Mutating a minibinder against an Aha1-like domain

The target was the Activator of Hsp90 ATPase homologue 1/2-like C-terminal domain-containing protein from Planctobacterium marinum.

Target sequence: MLHFALEGTFNDNVDNLFSAWHEPKKLINWFNLNDLVIGQIMSDFRVGGKFRFHLYDVAGESHILMGEYMDIQPNTRLQFSWQWVGEPHLSEVEVLFDDVDARTTNIQLIHSGFDDEEDKVLHHQAWLGCLDRLVLASR

Starting binder sequence: SNLEKLTKEEVEKKLKLAEKLLELGKKDPVVAESVIYEVGYLLYKVKRNFPEEEKEEVLKKAKKIFPNAEEILKEYEKKVEEQ

A model of the two together, with the target as the first chain:
Amino acid sequence: MLHFALEGTFNDNVDNLFSAWHEPKKLINWFNLNDLVIGQIMSDFRVGGKFRFHLYDVAGESHILMGEYMDIQPNTRLQFSWQWVGEPHLSEVEVLFDDVDARTTNIQLIHSGFDDEEDKVLHHQAWLGCLDRLVLASR
Amino acid sequence: SNLEKLTKEEVEKKLKLAEKLLELGKKDPVVAESVIYEVGYLLYKVKRNFPEEEKEEVLKKAKKIFPNAEEILKEYEKKVEEQ
Repeated sequence: MLHFALEGTFNDNVDNLFSAWHEPKKLINWFNLNDLVIGQIMSDFRVGGKFRFHLYDVAGESHILMGEYMDIQPNTRLQFSWQWVGEPHLSEVEVLFDDVDARTTNIQLIHSGFDDEEDKVLHHQAWLGCLDRLVLASR
Repeated sequence: SNLEKLTKEEVEKKLKLAEKLLELGKKDPVVAESVIYEVGYLLYKVKRNFPEEEKEEVLKKAKKIFPNAEEILKEYEKKVEEQ
């Protein structure tokens, strides 16, 4: 099973940054994957709760990302599953929040469970773009 | 941090894609809002990271696609500066 890890330093306190990962009004500011733009968000933010994100391509087709929150430790850790509707493969994302000080938070993201190198590379690229948008939004 | 580095050609491509996606957004206000944020992000990256000559060229092209491009950038800057 393949994985990758990413790290980022964000100019925001940990409370704001943690909430950006689950509040729909904040997610729309940064959660665009490659050439897909997020639209409708449904999220039951609790352990065992599920989310469904509708992302749209240039042809107007909806791609639905779904998952389940597996662990929620406020301001410290998120873990959730990751599966595109219509595709059999399921992977996992872990996000670790390190409260450096009142104006700085470090995030480590680990996406694991890939069985294909090309799929891993595409998701790695998607996350880099996503996190770059989040870094700017957290200023 | 600058986790995603975009060339002039990549920004111009993404702006054209955003134009197409905005047409979809006329039917869905949430998609329209997401597209506007994406355009703001792209223009901000140009303003911050491009040499002056390329910056002016891309911003000029962006105004042809999005007549309100300067307003979009200004609103995006307000959001990132408030953080």

All structures and binding outcomes here were predicted by modeling, and none was measured.

1. Predicted binding deteriorated sharply after the mutations Ser34Leu, Tyr37Trp and Arg48Tyr. In helix 2 of the binder, Ser34 had hydrogen-bonded to the backbone of target Ile38; leucine, lacking a hydroxyl, leaned on target Ile28 instead. Trp37 stayed against target Asn29 and bonded to its backbone. Tyr48 removed a positive charge near target Arg139 but found no lasting partner. The larger side chains at 34 and 37 may have crowded the interface. The starting design remained the baseline.

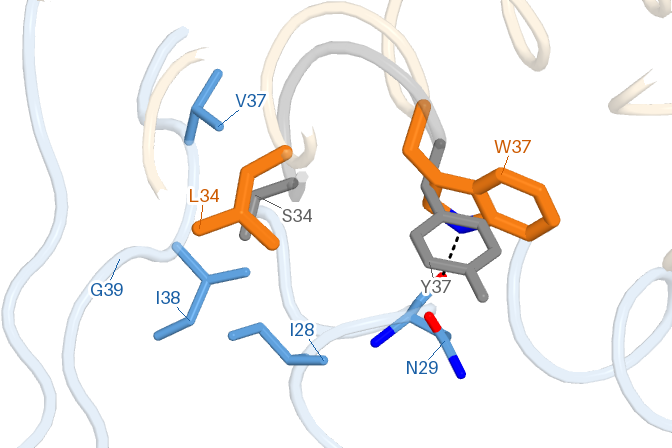
Ser34Leu and Tyr37Trp near target Ile28, Asn29 and Ile38, with old side chains in gray, new ones in orange and target residues in blue. Each close-up shows one of several predicted models, with close polar atoms joined by dashes; the text goes by what most predictions agree on, which may be fewer bonds.

2. The Lys13Arg variant's predicted engagement with the target intensified. Lys13, in helix 1, had made no persistent contact, whereas arginine formed a salt bridge with target Asp35. Its longer reach and broad guanidinium group probably suited that carboxylate. Binder Tyr76 also came against target Leu136. This variant became the baseline.

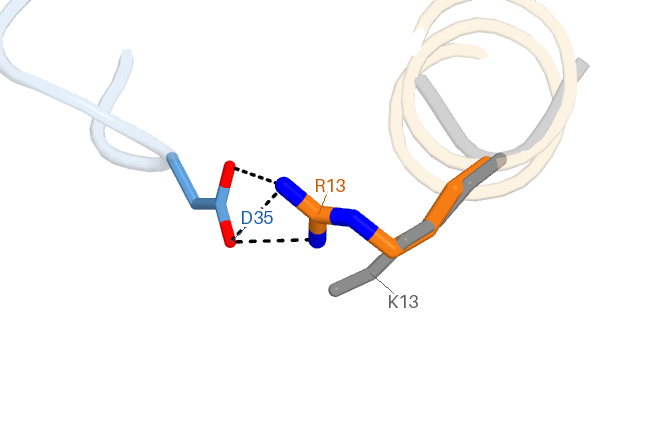
Lys13Arg with target Asp35.

3. Computationally, the binder carrying Glu4Asp, Arg13Tyr and Glu38Gln bound less well than the baseline. The shorter Asp4, in the binder's N-terminal loop, lost the salt bridge to target Arg133. Tyr13 offered target Asp35 a hydrogen bond in place of a salt bridge. Glu38, in helix 2, had bonded to target Asn32 and paired with Arg133, but neutral glutamine only grazed them. The combined loss of charge pairing was a plausible cause, and the mutations were discarded.

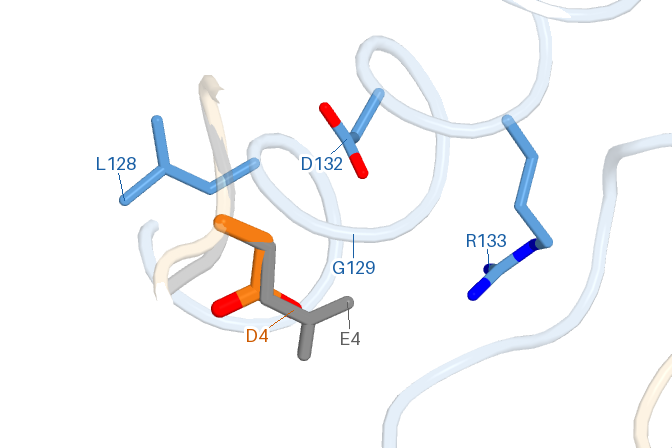
Glu4Asp with target Gly129, Asp132 and Arg133.

4. The predicted affinity conferred by Leu3Tyr, Tyr41Arg and Val80Leu roughly equaled that of the baseline. Tyr3 kept leucine's contacts, added target Gly8 and Val135, and bonded to the backbone of Thr9. In helix 2, Arg41 replaced tyrosine's hydrogen bond to target Asp132 with a salt bridge, but placed a positive charge beside Arg133. Leu80, in helix 4, extended from target Leu136 to Ala137. Gains and costs may have canceled, and the baseline was kept.

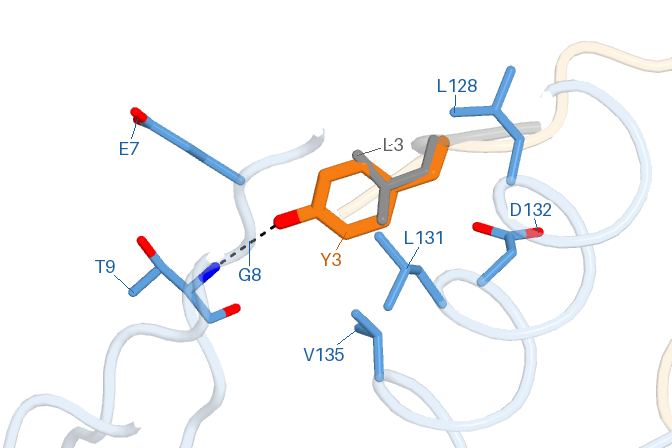
Leu3Tyr with target Gly8, Thr9, Leu128, Leu131, Asp132 and Val135.

5. Modeled binding remained comparable after Ser34Ala. Alanine gave up the hydrogen bond to the backbone of target Ile38 and only brushed the surrounding residues, while binder Tyr41 lost its bond to target Asp132. The serine hydroxyl therefore appeared dispensable. Its loss alone was unlikely to explain variant 1, which left bulk at position 34, or the accompanying mutations, as the more likely cause. Serine was retained.

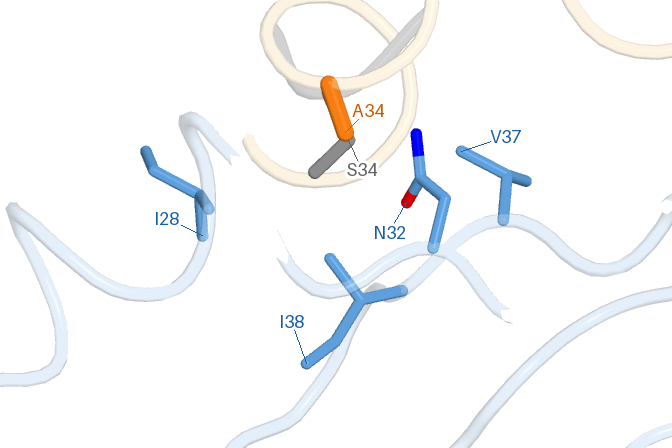
Ser34Ala with target Ile28, Asn32, Val37 and Ile38.

6. The Glu4Trp variant's engagement with the target was predicted to hold steady. Tryptophan kept the contacts with target Gly129 and Asp132 and added Leu128, but could not form the salt bridge to Arg133. Elsewhere, binder Leu3 lost its backbone hydrogen bond to target Asp132, and binder Lys14 gained a bond to the backbone of target Asn34. Position 4 thus seemed not to require a negative charge. The baseline was unchanged.

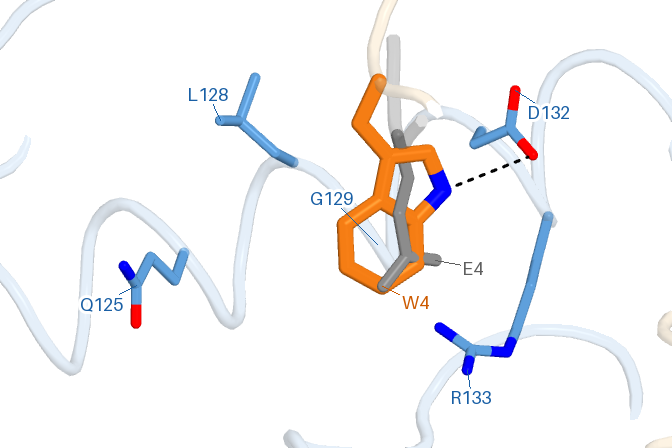
Glu4Trp with target Leu128, Gly129, Asp132 and Arg133.

7. In the model, the binder carrying Lys45Arg compared unfavorably with the baseline. Lys45, in helix 2, had formed a salt bridge with target Asp132, which arginine hardly reached despite its identical charge. The binder's N-terminal loop also loosened: Leu3 lost target Leu131 and its backbone bond to Asp132, and Glu4 lost target Gly129. The larger guanidinium group perhaps fitted poorly where several binder residues converged on one aspartate. Lysine was kept.

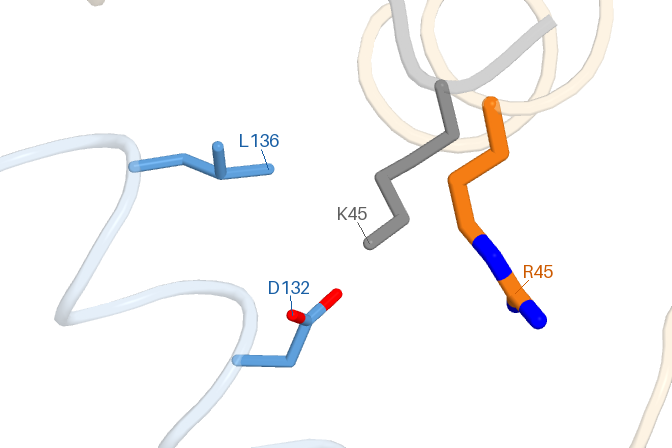
Lys45Arg with target Asp132 and Leu136.

8. The computed affinity conferred by Ser34Ile, Tyr37Ala and Lys45Ala trailed far behind that of the baseline. The binder could not be placed reliably on the target, so its new contacts were unknown. The mutations put a branched side chain where serine had met target Ile38, removed the ring that lay against and bonded to Asn29, and deleted a salt bridge to Asp132. Any of these helix 2 changes could have contributed, and none was carried forward.

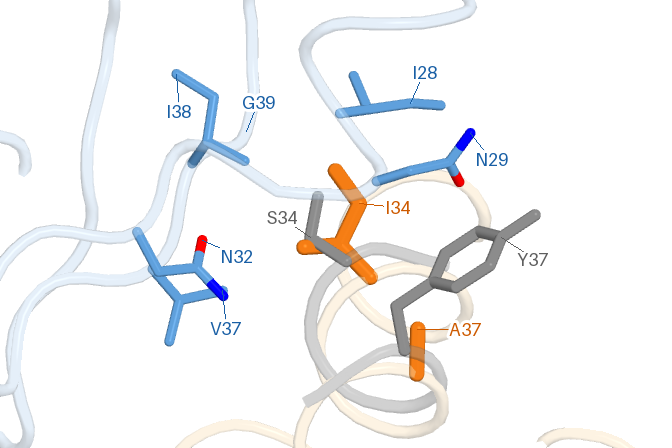
Ser34Ile and Tyr37Ala with target Ile28, Asn29, Val37 and Ile38.

9. Predicted binding deteriorated after Ser1Tyr. The terminal serine had rested against target Val135, whereas tyrosine made no lasting contact. Its neighbors suffered too: binder Leu3 lost target Leu131 and the backbone bond to Asp132, and binder Glu4 slipped off Asp132. A large ring at the tip of the chain may have unseated the loop. The mutation was dropped.

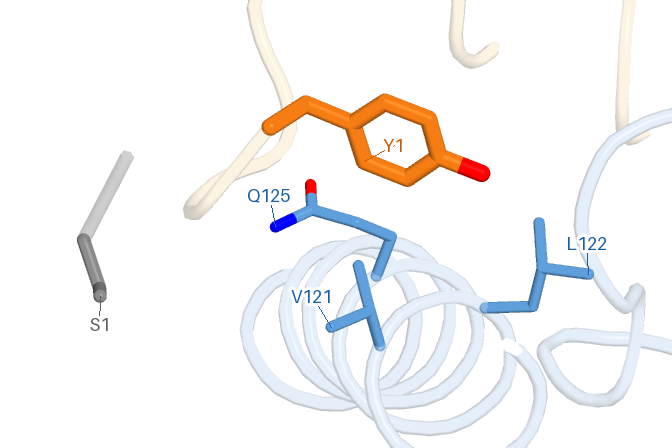
Ser1Tyr, with the old binder overlaid on the new pose, near target Val121, Leu122 and Gln125.

10. The variant with Glu33Arg, Glu38Tyr and Tyr41Gln was predicted to engage the target far more weakly. Its position on the target was too uncertain for contacts to be read. In the baseline, Glu33 had touched target Ile28, Glu38 had linked target Asn32 and Arg133, and Tyr41 had bonded to target Asp132 while covering Arg133 and Leu136. Losing an acid and an aromatic ring from their places in helix 2 was a likely cause, although the charge reversal at 33 could not be excluded. The baseline stood.

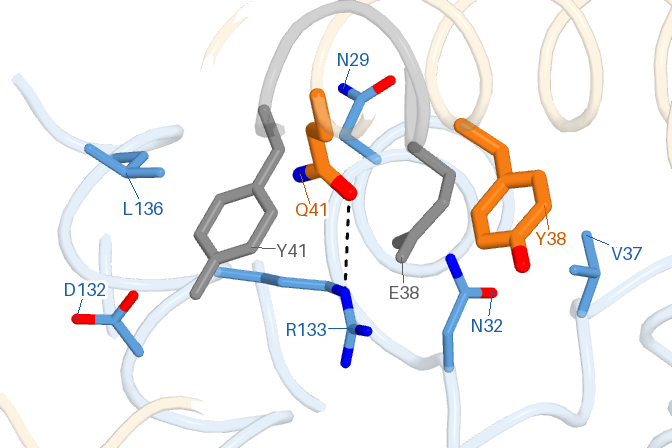
Tyr41Gln and Glu38Tyr with target Asn32, Asp132, Arg133 and Leu136.

11. Computationally, the binder carrying Lys14His, Glu33Val and Tyr37Thr bound less well than the baseline. In helix 1, the shorter and largely uncharged His14 merely skimmed target Asp35, where lysine had formed a salt bridge. Val33 preserved the contact with target Ile28. Thr37 still touched target Asn29 but lacked tyrosine's hydrogen bond to it. The polar losses at 14 and 37 were the more likely causes, though they could not be separated. All three mutations were set aside.

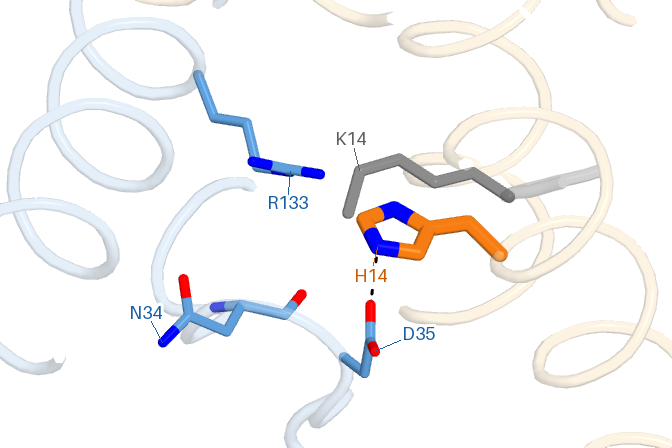
Lys14His with target Asn34, Asp35 and Arg133.

12. The predicted affinity conferred by Leu3Phe exceeded that of the baseline. Phenylalanine kept the contacts with target Leu128, Leu131 and Asp132, including the backbone hydrogen bond, and reached across to strand residues Glu7, Gly8 and Phe10. Binder Ser1 also gained a bond to the backbone of target Thr9. The ring probably filled the largely nonpolar space between the target's helix and strand better than leucine had. Tyrosine had also reached this strand in variant 4, where other mutations may have masked a benefit. The Phe3 variant, which retained Arg13, became the baseline.

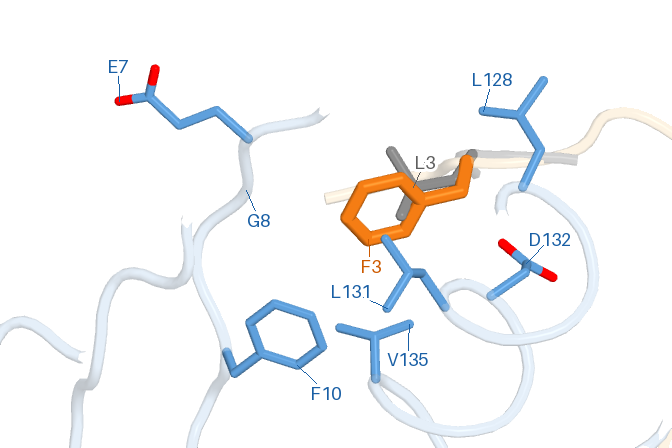
Leu3Phe with target Glu7, Gly8, Phe10, Leu128 and Leu131.

13. Modeled binding remained comparable after Gln83Asn. In the baseline, the binder's C-terminal glutamine had made only glancing contact with target Arg139, and the shorter asparagine held no consistent contact at all. There was apparently little to lose at this end of the chain. Glutamine was retained.

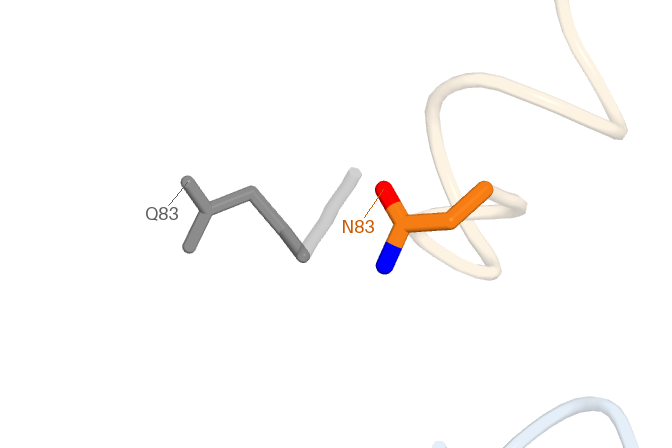
Gln83Asn, with the old binder overlaid on the new pose and no target residue near enough to draw.

14. The Val30Thr variant's predicted engagement with the target stayed level. Near the start of helix 2, threonine lay against target Gly39 just as valine had, and binder Phe3 picked up target Val135. The two side chains have almost the same shape, and the added hydroxyl formed no hydrogen bond to the target, which probably explained the small effect. The baseline did not change.

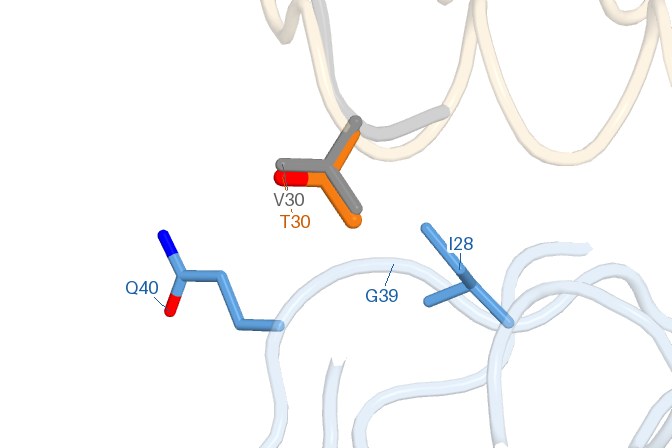
Val30Thr with target Ile28, Gly39 and Gln40.

15. In the model, the binder carrying Leu24Ile bound comparably to the baseline. Leu24, late in helix 1, had touched target Val58 and Gly60. Isoleucine kept Gly60 and exchanged Val58 for Tyr56, while binder Phe3 again reached target Val135. One nonpolar contact seemed to substitute for another, and the mutation was not adopted.

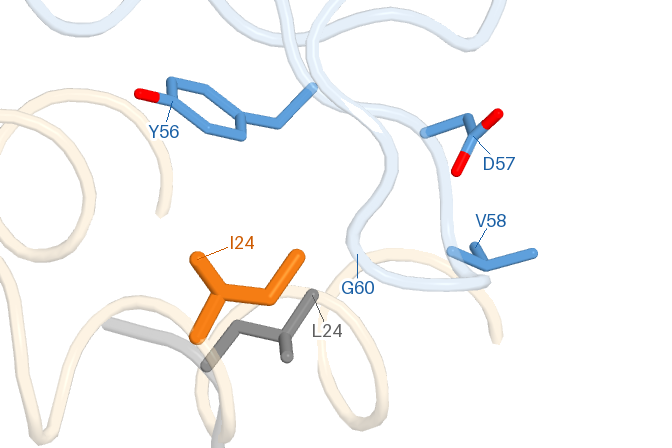
Leu24Ile with target Tyr56, Val58 and Gly60.

16. The computed affinity conferred by Glu4Gln, Leu24Arg and Val30Asn surpassed that of the baseline. Gln4 kept glutamate's contact and backbone bond with target Asp132 while removing a negative charge beside it. Arg24 traded leucine's contacts for a hydrogen bond to the backbone of target Val58 and contact with Ala59. Asn30 bonded to the backbone of target Gly39, as neither valine nor threonine had, and also touched Ile28. Nearby, binder Leu21 gained target Tyr56, and binder Asp28 gained target Gly39. Reduced repulsion and the new backbone bonds were all plausible contributors, but no mutation was tested alone. This variant became the baseline.

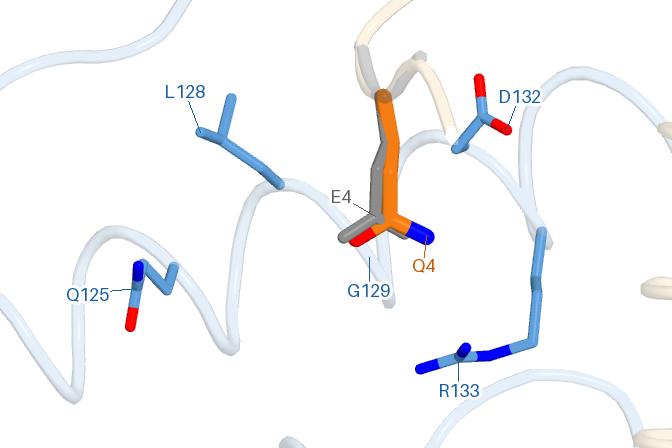
Glu4Gln with target Gly129, Asp132 and Arg133.

17. Predicted binding remained comparable after Arg13Ser, Leu17Asn and Glu33Ile. Ser13 lost the salt bridge to target Asp35. Asn17, in helix 1, kept target Val58 but lost Asp35, and binder Lys20 came away from Val58. Ile33 touched target Ile28 as glutamate had. The contacts did not explain why losing the previously helpful arginine cost so little, though isoleucine may have compensated by suiting its nonpolar partner better. The baseline was retained.

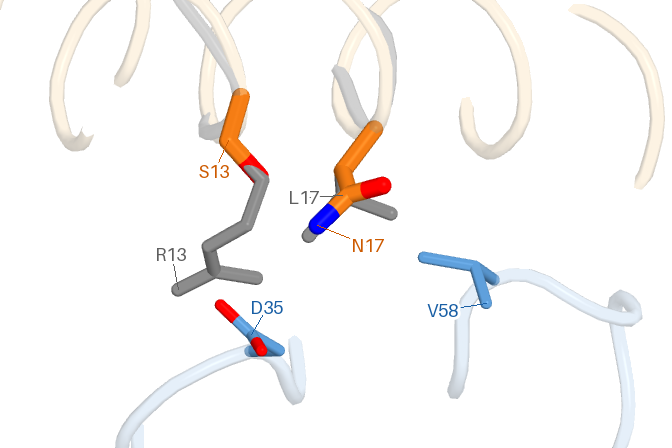
Leu17Asn and Arg13Ser with target Asp35 and Val58.

The best design was variant 16, which carried Leu3Phe, Glu4Gln, Lys13Arg, Leu24Arg and Val30Asn. It was predicted to bind far better than the starting design, and its interface was modeled with confidence.

Final binder sequence: SNFQKLTKEEVERKLKLAEKLLERGKKDPNVAESVIYEVGYLLYKVKRNFPEEEKEEVLKKAKKIFPNAEEILKEYEKKVEEQ

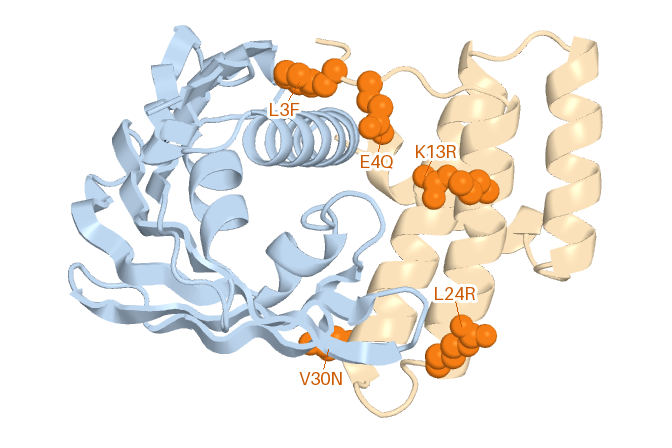
The final complex, with the target in pale blue, the binder in pale orange and side chains that differ from the start as orange spheres.

The predictions favored a binder that held the target's helix around Asp132 from both its N-terminal loop and helix 2. In the loop, they favored phenylalanine at position 3, between target Phe10, Leu128 and Leu131, and a small serine at position 1. In helix 2, the best design used Lys45 and Tyr41 against target Asp132, Glu38 against Asn32 and Arg133, and Tyr37 against Asn29. Lysine at 45 was preferred to arginine, while the evidence for the other three came only from combined mutations.

On the neighboring target surface, the predictions favored positive side chains at binder positions 13 and 14 facing Asp35, although Arg13 was dispensable in one combination. Binder Leu17 and Leu21 provided nonpolar contact with target Val58. Hydrogen-bond donors at 24 and 30, reaching the backbone of target Val58 and Gly39, were favored as a set with neutral Gln4. Positions 4 and 83 tolerated substitution with little predicted effect.

The changes to avoid, by these predictions, were tyrosine at position 1, arginine at 45, and combinations that enlarged the small residue at 34 or replaced Tyr37 or Glu38.